User: The target is 4-coumarate--CoA ligase from flowering plants (Mesangiospermae), possibly just one domain of it.

Target sequence: MGQTKFLHASCMVQVPPAELEHLLQTHPNIIEAAVVPYPNEEAGQVPVAFVVRLLDSTVSESQLMEFVAQQVAPYKRIHHVLFVNSIQKNAAGKILRKDLVRLATLKINSKL

Starting 64-residue minibinder: DEDEDDDVEFFYELLARVLRRSRSRRAMEAVVAFLYWLMEDEGMSEEPIQRIYDRLMREFGLAQ

Predicted starting complex, target first:
Amino acid sequence: MGQTKFLHASCMVQVPPAELEHLLQTHPNIIEAAVVPYPNEEAGQVPVAFVVRLLDSTVSESQLMEFVAQQVAPYKRIHHVLFVNSIQKNAAGKILRKDLVRLATLKINSKL
Amino acid sequence: DEDEDDDVEFFYELLARVLRRSRSRRAMEAVVAFLYWLMEDEGMSEEPIQRIYDRLMREFGLAQ
Repeated sequence: MGQTKFLHASCMVQVPPAELEHLLQTHPNIIEAAVVPYPNEEAGQVPVAFVVRLLDSTVSESQLMEFVAQQVAPYKRIHHVLFVNSIQKNAAGKILRKDLVRLATLKINSKL
Repeated sequence: DEDEDDDVEFFYELLARVLRRSRSRRAMEAVVAFLYWLMEDEGMSEEPIQRIYDRLMREFGLAQ
């Protein structure tokens, strides 16, 4: 109601995570994918993907970004792909995307 | 509990880094949008979200 200073900002994530996750999962070299919003001062929020590759695959970040870019509108394009060994889930089997934001922060900072 | 306090500190610092790099209206709107996502989609209670927001406004907000 009227007590919250950040009231009424439209805060829906611009890019639905499920659409990008499903698209990535159609790639033959991807076992599992998760997508999270990541804060970015120029674009507001940008999609960052976590990807578990098949063990012997050499698929690259740029190849996956292009794979997605060919199939979505420009604002849905993935800004980073981070390769991981597994995607963490809670006891109910739900991906906790706020924890993936933590992991993205660690991995992006280590690349700087 | 303790996990909630860790979330408050982490997300405060993440969003503060954005605001240190850019104090624009656009950057502040993006920060607010991200806080809303944490509450609406990731299920954080309103109270920790308010704590993050209040700390950010204390450091980066202008006197109203």

What site does the binder cover?

Advisor: The structures and effects on binding are all computed, not measured, and may be mistaken. The target site has three parts: an N-terminal stretch around F6, a strand and loop from P37 to Q45, and a helix carrying R97, K98, V101, R102 and T105. The binder's first helix lies against the latter two, its second reaches all three, and its third sits by target F6.

User: Call the best design so far the template. What do the binder mutations R26L and A33L do to it?

Advisor: Both are in the second helix, where R26 hydrogen-bonds to the backbone of target E42 and A33 grazes target C11 and Q45. Computed binding stays about level, so the template stands. L26 has no lasting contact, while L33 rests against target S10, V13 and Q45. The loss and gain may cancel.

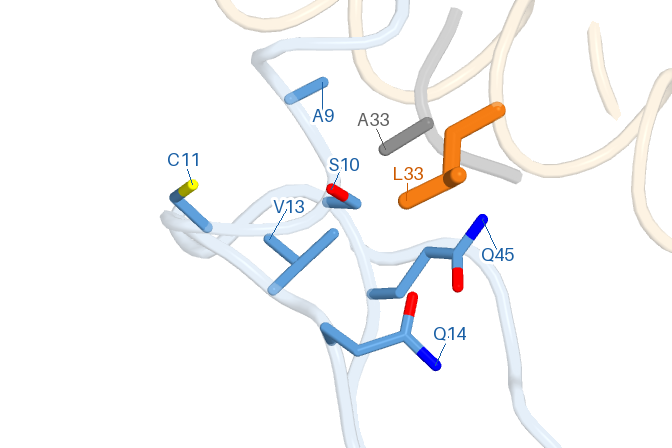
A33L near target S10, V13 and Q45, with the old side chain gray, the new one orange and target residues blue. Dashes in these pictures mark polar contacts in a single prediction; some don't hold up in repeat predictions, and the text doesn't count them.

User: What about D7L with F34V?

Advisor: D7, in the first helix, forms salt bridges with target K98 and R102, and F34, in the second, covers target P37, P39 and V101. The variant is far less likely to bind, by the model, and is dropped. It has no reliable placement on the target. Losing the charge pairing, shrinking a hydrophobic anchor, or both could be responsible.

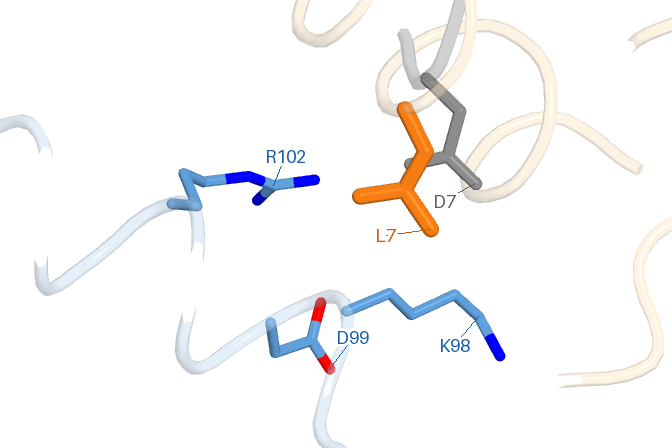
D7L beside target K98, D99 and R102.

User: How do V18T and M57D fare?

Advisor: V18 leans on target E41 from the first helix, while M57, in the third, has no stable target contact. The modelled interaction gets stronger, and this becomes the template. T18 meets target P39 as well as E41, binder S22 gains a hydrogen bond to the E41 backbone, and binder R26 reaches target A43. Threonine may suit this polar edge by keeping valine's branched shape while adding a hydroxyl. D57 stays off the interface, but its contribution can't be separated.

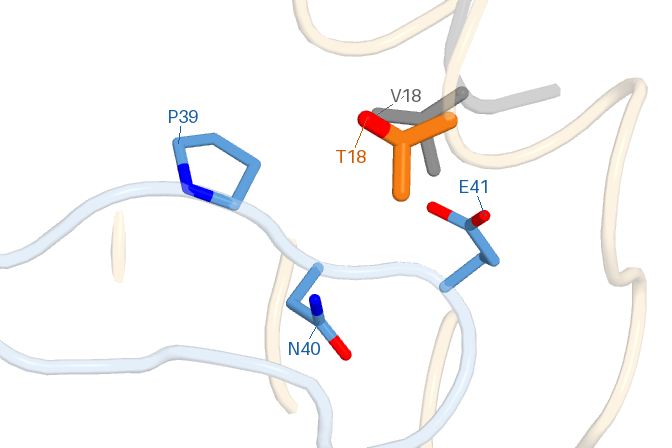
V18T with target P39, N40 and E41.

User: And F10Y together with T18S?

Advisor: F10, in the first helix, lies against target R102 and T105, and T18 against target P39 and E41. Computed binding goes down, so neither mutation is kept. Y10 holds on to R102 and hydrogen-bonds to T105, but S18 only brushes the target loop. Threonine's methyl group may be missed, or the tyrosine hydroxyl may cost more to bury than its bond returns.

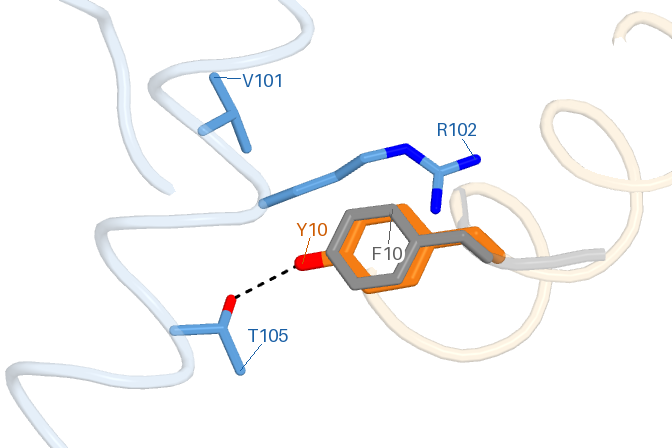
F10Y against target V101, R102 and T105.

User: What happens with F11I, R21S and F34P?

Advisor: In the first helix, F11 touches target K98 and V101, and R21 touches target E41. F34 sits on target P37, P39 and V101. This combination underperforms badly in silico, with no dependable binding arrangement, and is discarded. Proline probably disrupts the second helix, and two aromatic rings vanish at once, though no mutation can be singled out.

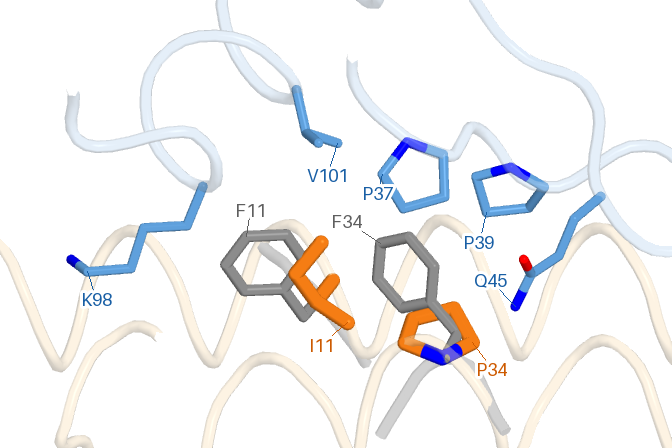
F34P and F11I, with the variant laid onto the earlier design's pose, near target P37, P39, K98 and V101.

User: The next step is F10M and E42M. What follows?

Advisor: F10 contacts target R102 and T105. Binder E42, in the second helix, nestles against target R97 and K98 and hydrogen-bonds to their backbone. The pair is expected to hurt greatly, so the template stays. The variant can't be placed with confidence. Methionine cannot reproduce the carboxylate's hydrogen bonds or the ring's flat face, and either loss could matter.

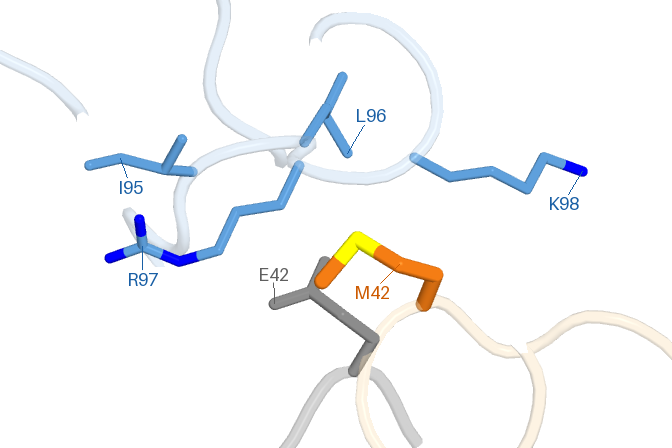
Binder E42M beside target L96, R97 and K98.

User: What about V32I and Y36Q?

Advisor: Both are in the second helix, with V32 skimming target F6 and A9, and Y36 resting on target L7. The modelled interaction is essentially unchanged, as is the template. I32 fits more closely against F6 and A9, and Q36 still meets L7, suggesting that this contact needs no ring.

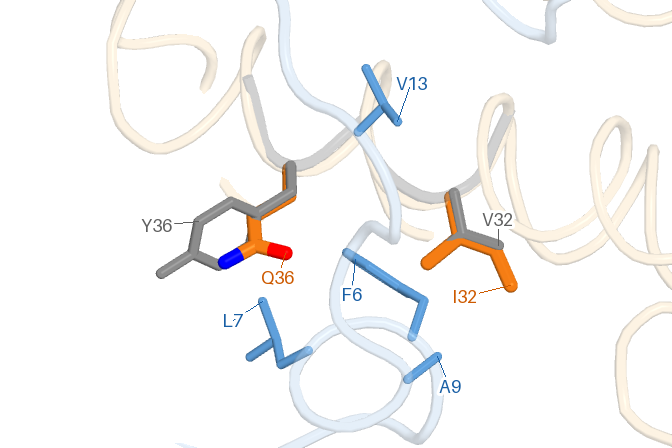
Y36Q and V32I with target F6, L7 and A9.

User: And R17N with R21K?

Advisor: R17, in the first helix, lightly touches target T105 and N109, while R21 lies along target E41. The variant performs about the same in silico and isn't adopted. N17 loses touch with the target, and K21 keeps the E41 contact. R17 therefore looks peripheral, and lysine seems a fair substitute at position 21.

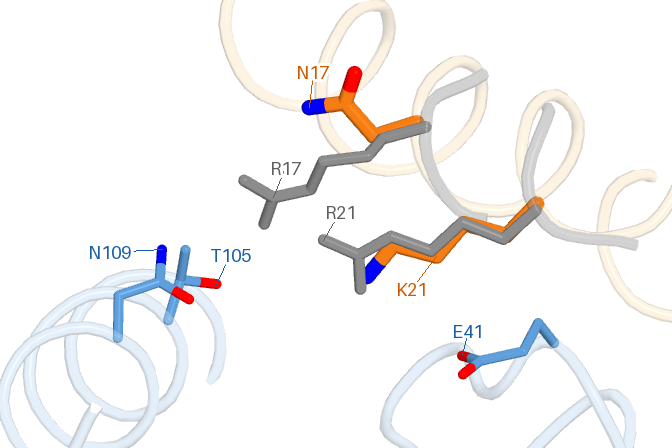
R21K and R17N near target E41, T105 and N109.

User: What do two lysines, S22K and A33K, do?

Advisor: S22, in the loop after the first helix, hydrogen-bonds to the backbone of target E41, and A33 just reaches target C11 and Q45. Computed binding hardly moves, leaving the template alone. K22 trades that bond for a salt bridge with target E42. K33 stretches along target M12, V13 and Q14, bonding to the V13 backbone. These gains may only repay the lost bond and the cost of ordering flexible side chains.

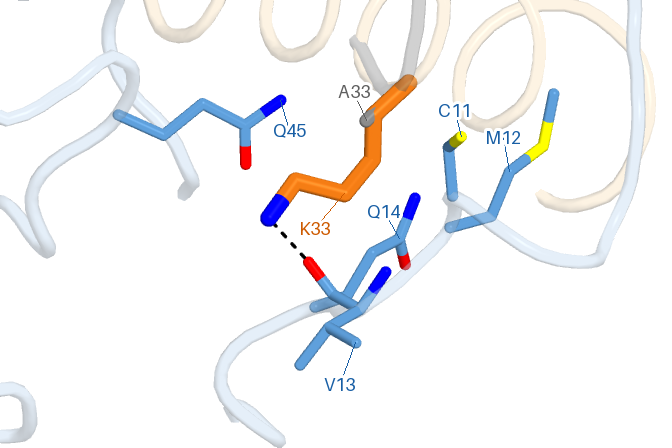
A33K alongside target M12, V13 and Q14.

User: How about E42D and D54I?

Advisor: Binder E42 bonds to the backbone of target R97 and K98, and D54, in the third helix, grazes target K5. By the model, the variant is about as likely to bind, and it isn't carried forward. The shorter D42 forms a salt bridge with target K94 instead, binder G43 makes a backbone hydrogen bond to target K98, and I54 has no regular partner. An acid here can apparently find alternative contacts.

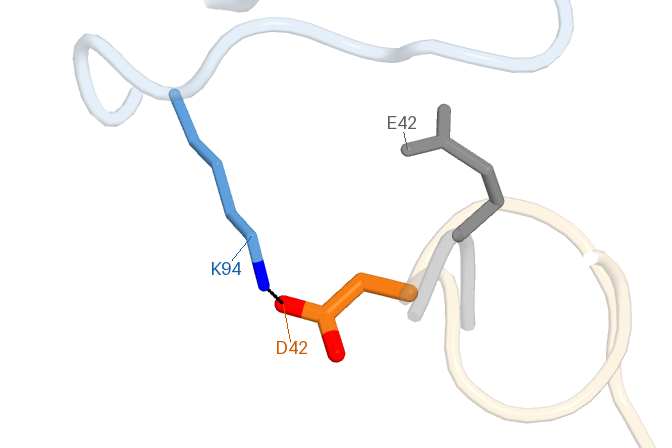
Binder E42D near target K94, with the old binder laid onto the new pose.

User: What comes of F10L and V32G?

Advisor: F10 spans target R102 and T105, while V32 has only slight contact with target F6 and A9. The modelled interaction gets much weaker, and both mutations are dropped. L10 keeps only R102, binder D6 loses its backbone hydrogen bond to that arginine, and G32 scarcely meets target L7 and C11. Leucine may cover the target helix too poorly, and glycine may loosen the binder's second helix.

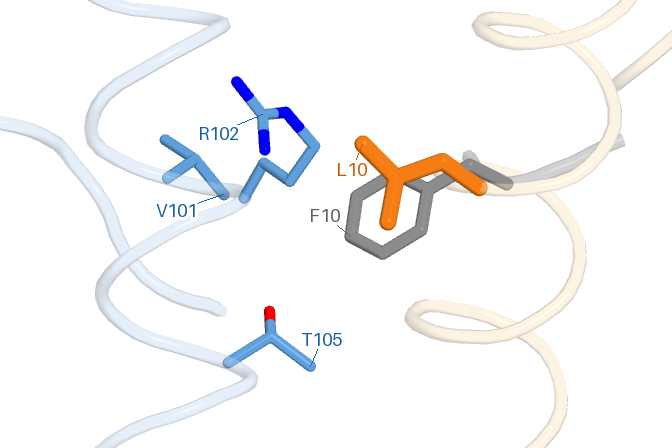
F10L with target V101, R102 and T105.

User: And F11Y, E29D and D54P?

Advisor: F11 sits on target K98 and V101. E29, in the second helix, brushes target C11, and D54 brushes target K5. This set is expected to hurt, so the template holds. Y11 keeps V101 and hydrogen-bonds to the K98 backbone, D29 grazes target M12, and P54 is out of contact. Binder D6 and M44 lose their contacts with target R102 and K98, respectively. The added hydroxyl may shift the binder, or proline may strain the third helix.

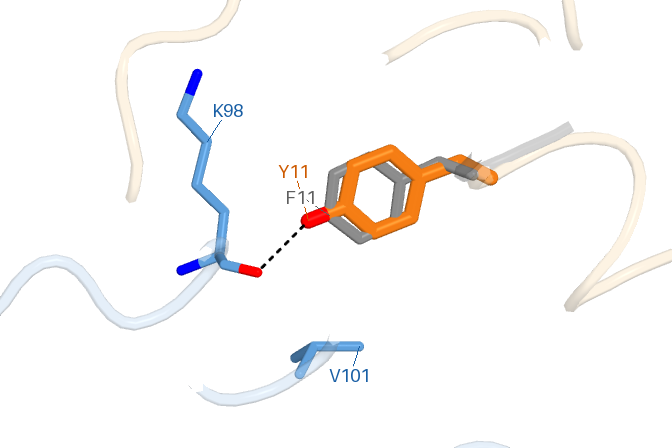
F11Y next to target K98 and V101.

User: What about D3Q, Y36Q and M39V?

Advisor: D3, early in the first helix, has no lasting target contact, while Y36 and M39, in the second, both lean on target L7. Computed binding goes up, making this the template. Q36 rests on target F6 and hydrogen-bonds to its backbone, V39 grazes F6, and Q3 grazes target R102. Binder A33 gains a backbone bond to target Q14, although binder D7 now lies near the like-charged target D99. Y36Q made little difference alongside V32I, so the gain probably depends on its companions here.

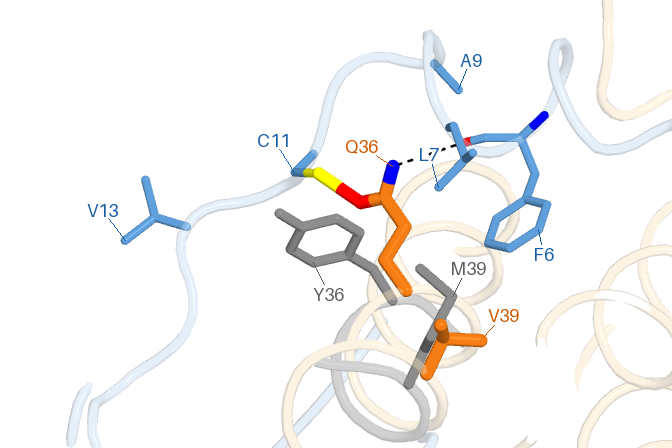
Y36Q and M39V near target F6, L7 and A9.

User: How do E46P and Y53Q compare with that?

Advisor: Both are in the third helix, where E46 just reaches target Q3 and Y53 lies on target F6. They are expected neither to help nor to hurt, and aren't kept. P46 makes no stable contact, and Q53 moves to target L7. Binder V32 picks up target H8 while the bond to target Q14 disappears, which suggests an even trade.

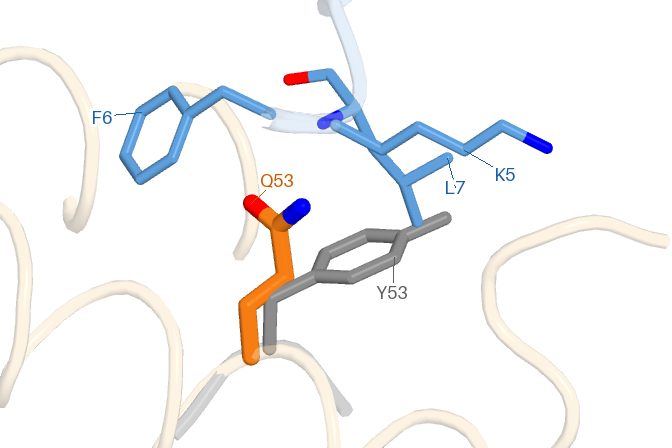
Y53Q beside target K5, F6 and L7.

User: What do A30G and A63S do?

Advisor: A30, in the second helix, sits against target G44, and A63, in the tail, has no regular partner. The variant outperforms the template in silico and replaces it. G30 makes a backbone hydrogen bond to target Q45, and S63 brushes target T4. Binder A27 now meets target E41, binder Q36 bonds to the backbone of target A9, and binder V39 settles on target F6, though the bond to target Q14 goes. Removing a methyl group plausibly lets the helix approach more closely, but A63S may contribute too.

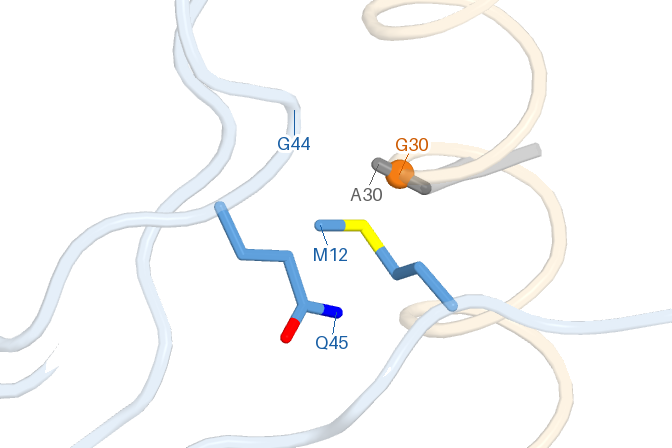
A30G with target M12, G44 and Q45.

User: And E2P, Q36R and V39A?

Advisor: E2, at the binder's start, makes no lasting contact. Q36 bonds to the backbone of target F6 and A9 and touches target F6 and L7, while V39 also touches F6. Computed binding is about the same, so the template remains. R36 keeps only L7, and P2 and A39 are out of contact. Binder G30 loses its bond, but binder D6 regains one to target R102 and binder D7 no longer crowds target D99, which may compensate.

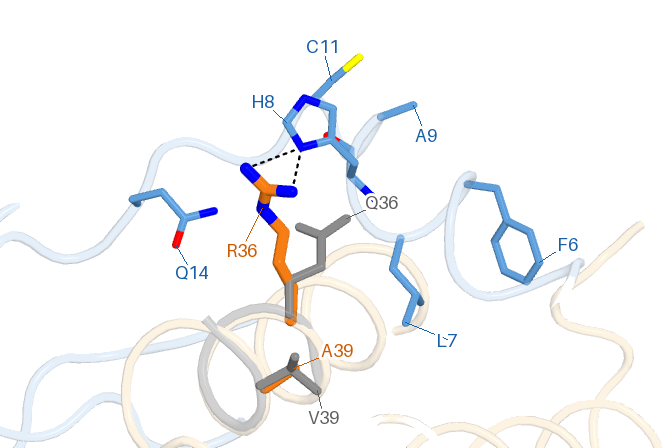
Q36R and V39A near target F6, L7 and A9.

User: What about R26E with L35A?

Advisor: In the second helix, R26 lies against target E42 and A43, and L35 against target F6. The modelled interaction barely changes, and the template is retained. E26 only skims target E42, A43 and G44, while A35 still meets F6. The contacts don't explain why reversing a charge beside an acidic loop costs so little.

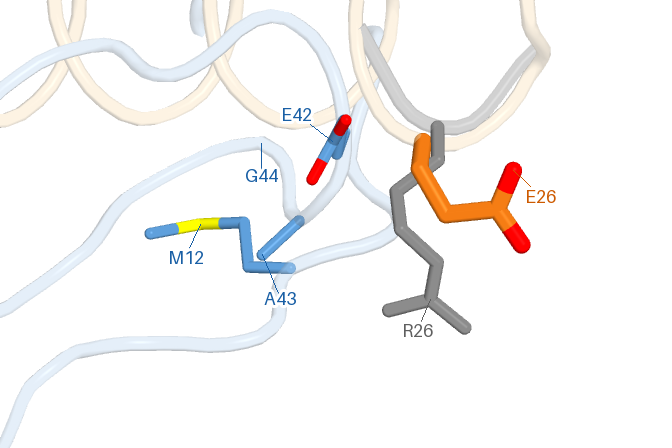
R26E beside target E42, A43 and G44.

User: Which design is best overall?

Advisor: The template from the A30G and A63S step, which also carries D3Q, V18T, Y36Q, M39V and M57D. By the model, it is far more likely to bind than the starting design, and its interface is confidently predicted.

Final sequence: DEQEDDDVEFFYELLARTLRRSRSRRAMEGVVAFLQWLVEDEGMSEEPIQRIYDRLDREFGLSQ

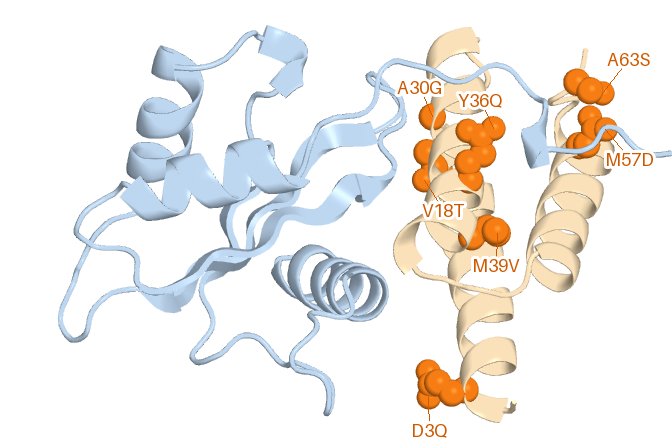
The whole final complex, with the target pale blue, the binder pale orange and side chains that differ from the start as orange spheres.

User: What does this target want from a binder?

Advisor: The predictions favor a hydrophobic, largely aromatic center: binder F10 and F11 on the target helix around V101 and R102, binder L14 and L15 on target P39, and binder F34 and W37 bridging target P37 and V101. Acids flank it, with binder D7 pairing with target K98 and R102, and binder E42 meeting the backbone of target R97 and K98. Aspartate is also tolerated at binder position 42.

Toward the edges, they favor compact or polar binder residues: threonine at 18 beside target P39 and E41, glycine at 30 against target Q45, and glutamine at 36 with valine at 39 around target F6. Binder positions 17, 22, 26 and 33 look permissive, and extra contacts there bring no clear predicted gain.

Because mutations come in groups, individual roles remain inferences. Still, every step that replaces binder F10, F11 or F34 lowers computed binding, even with tyrosine. The predictions favor keeping those rings, and avoiding hydrophobic replacements for the two acids or a proline in the middle of the second helix.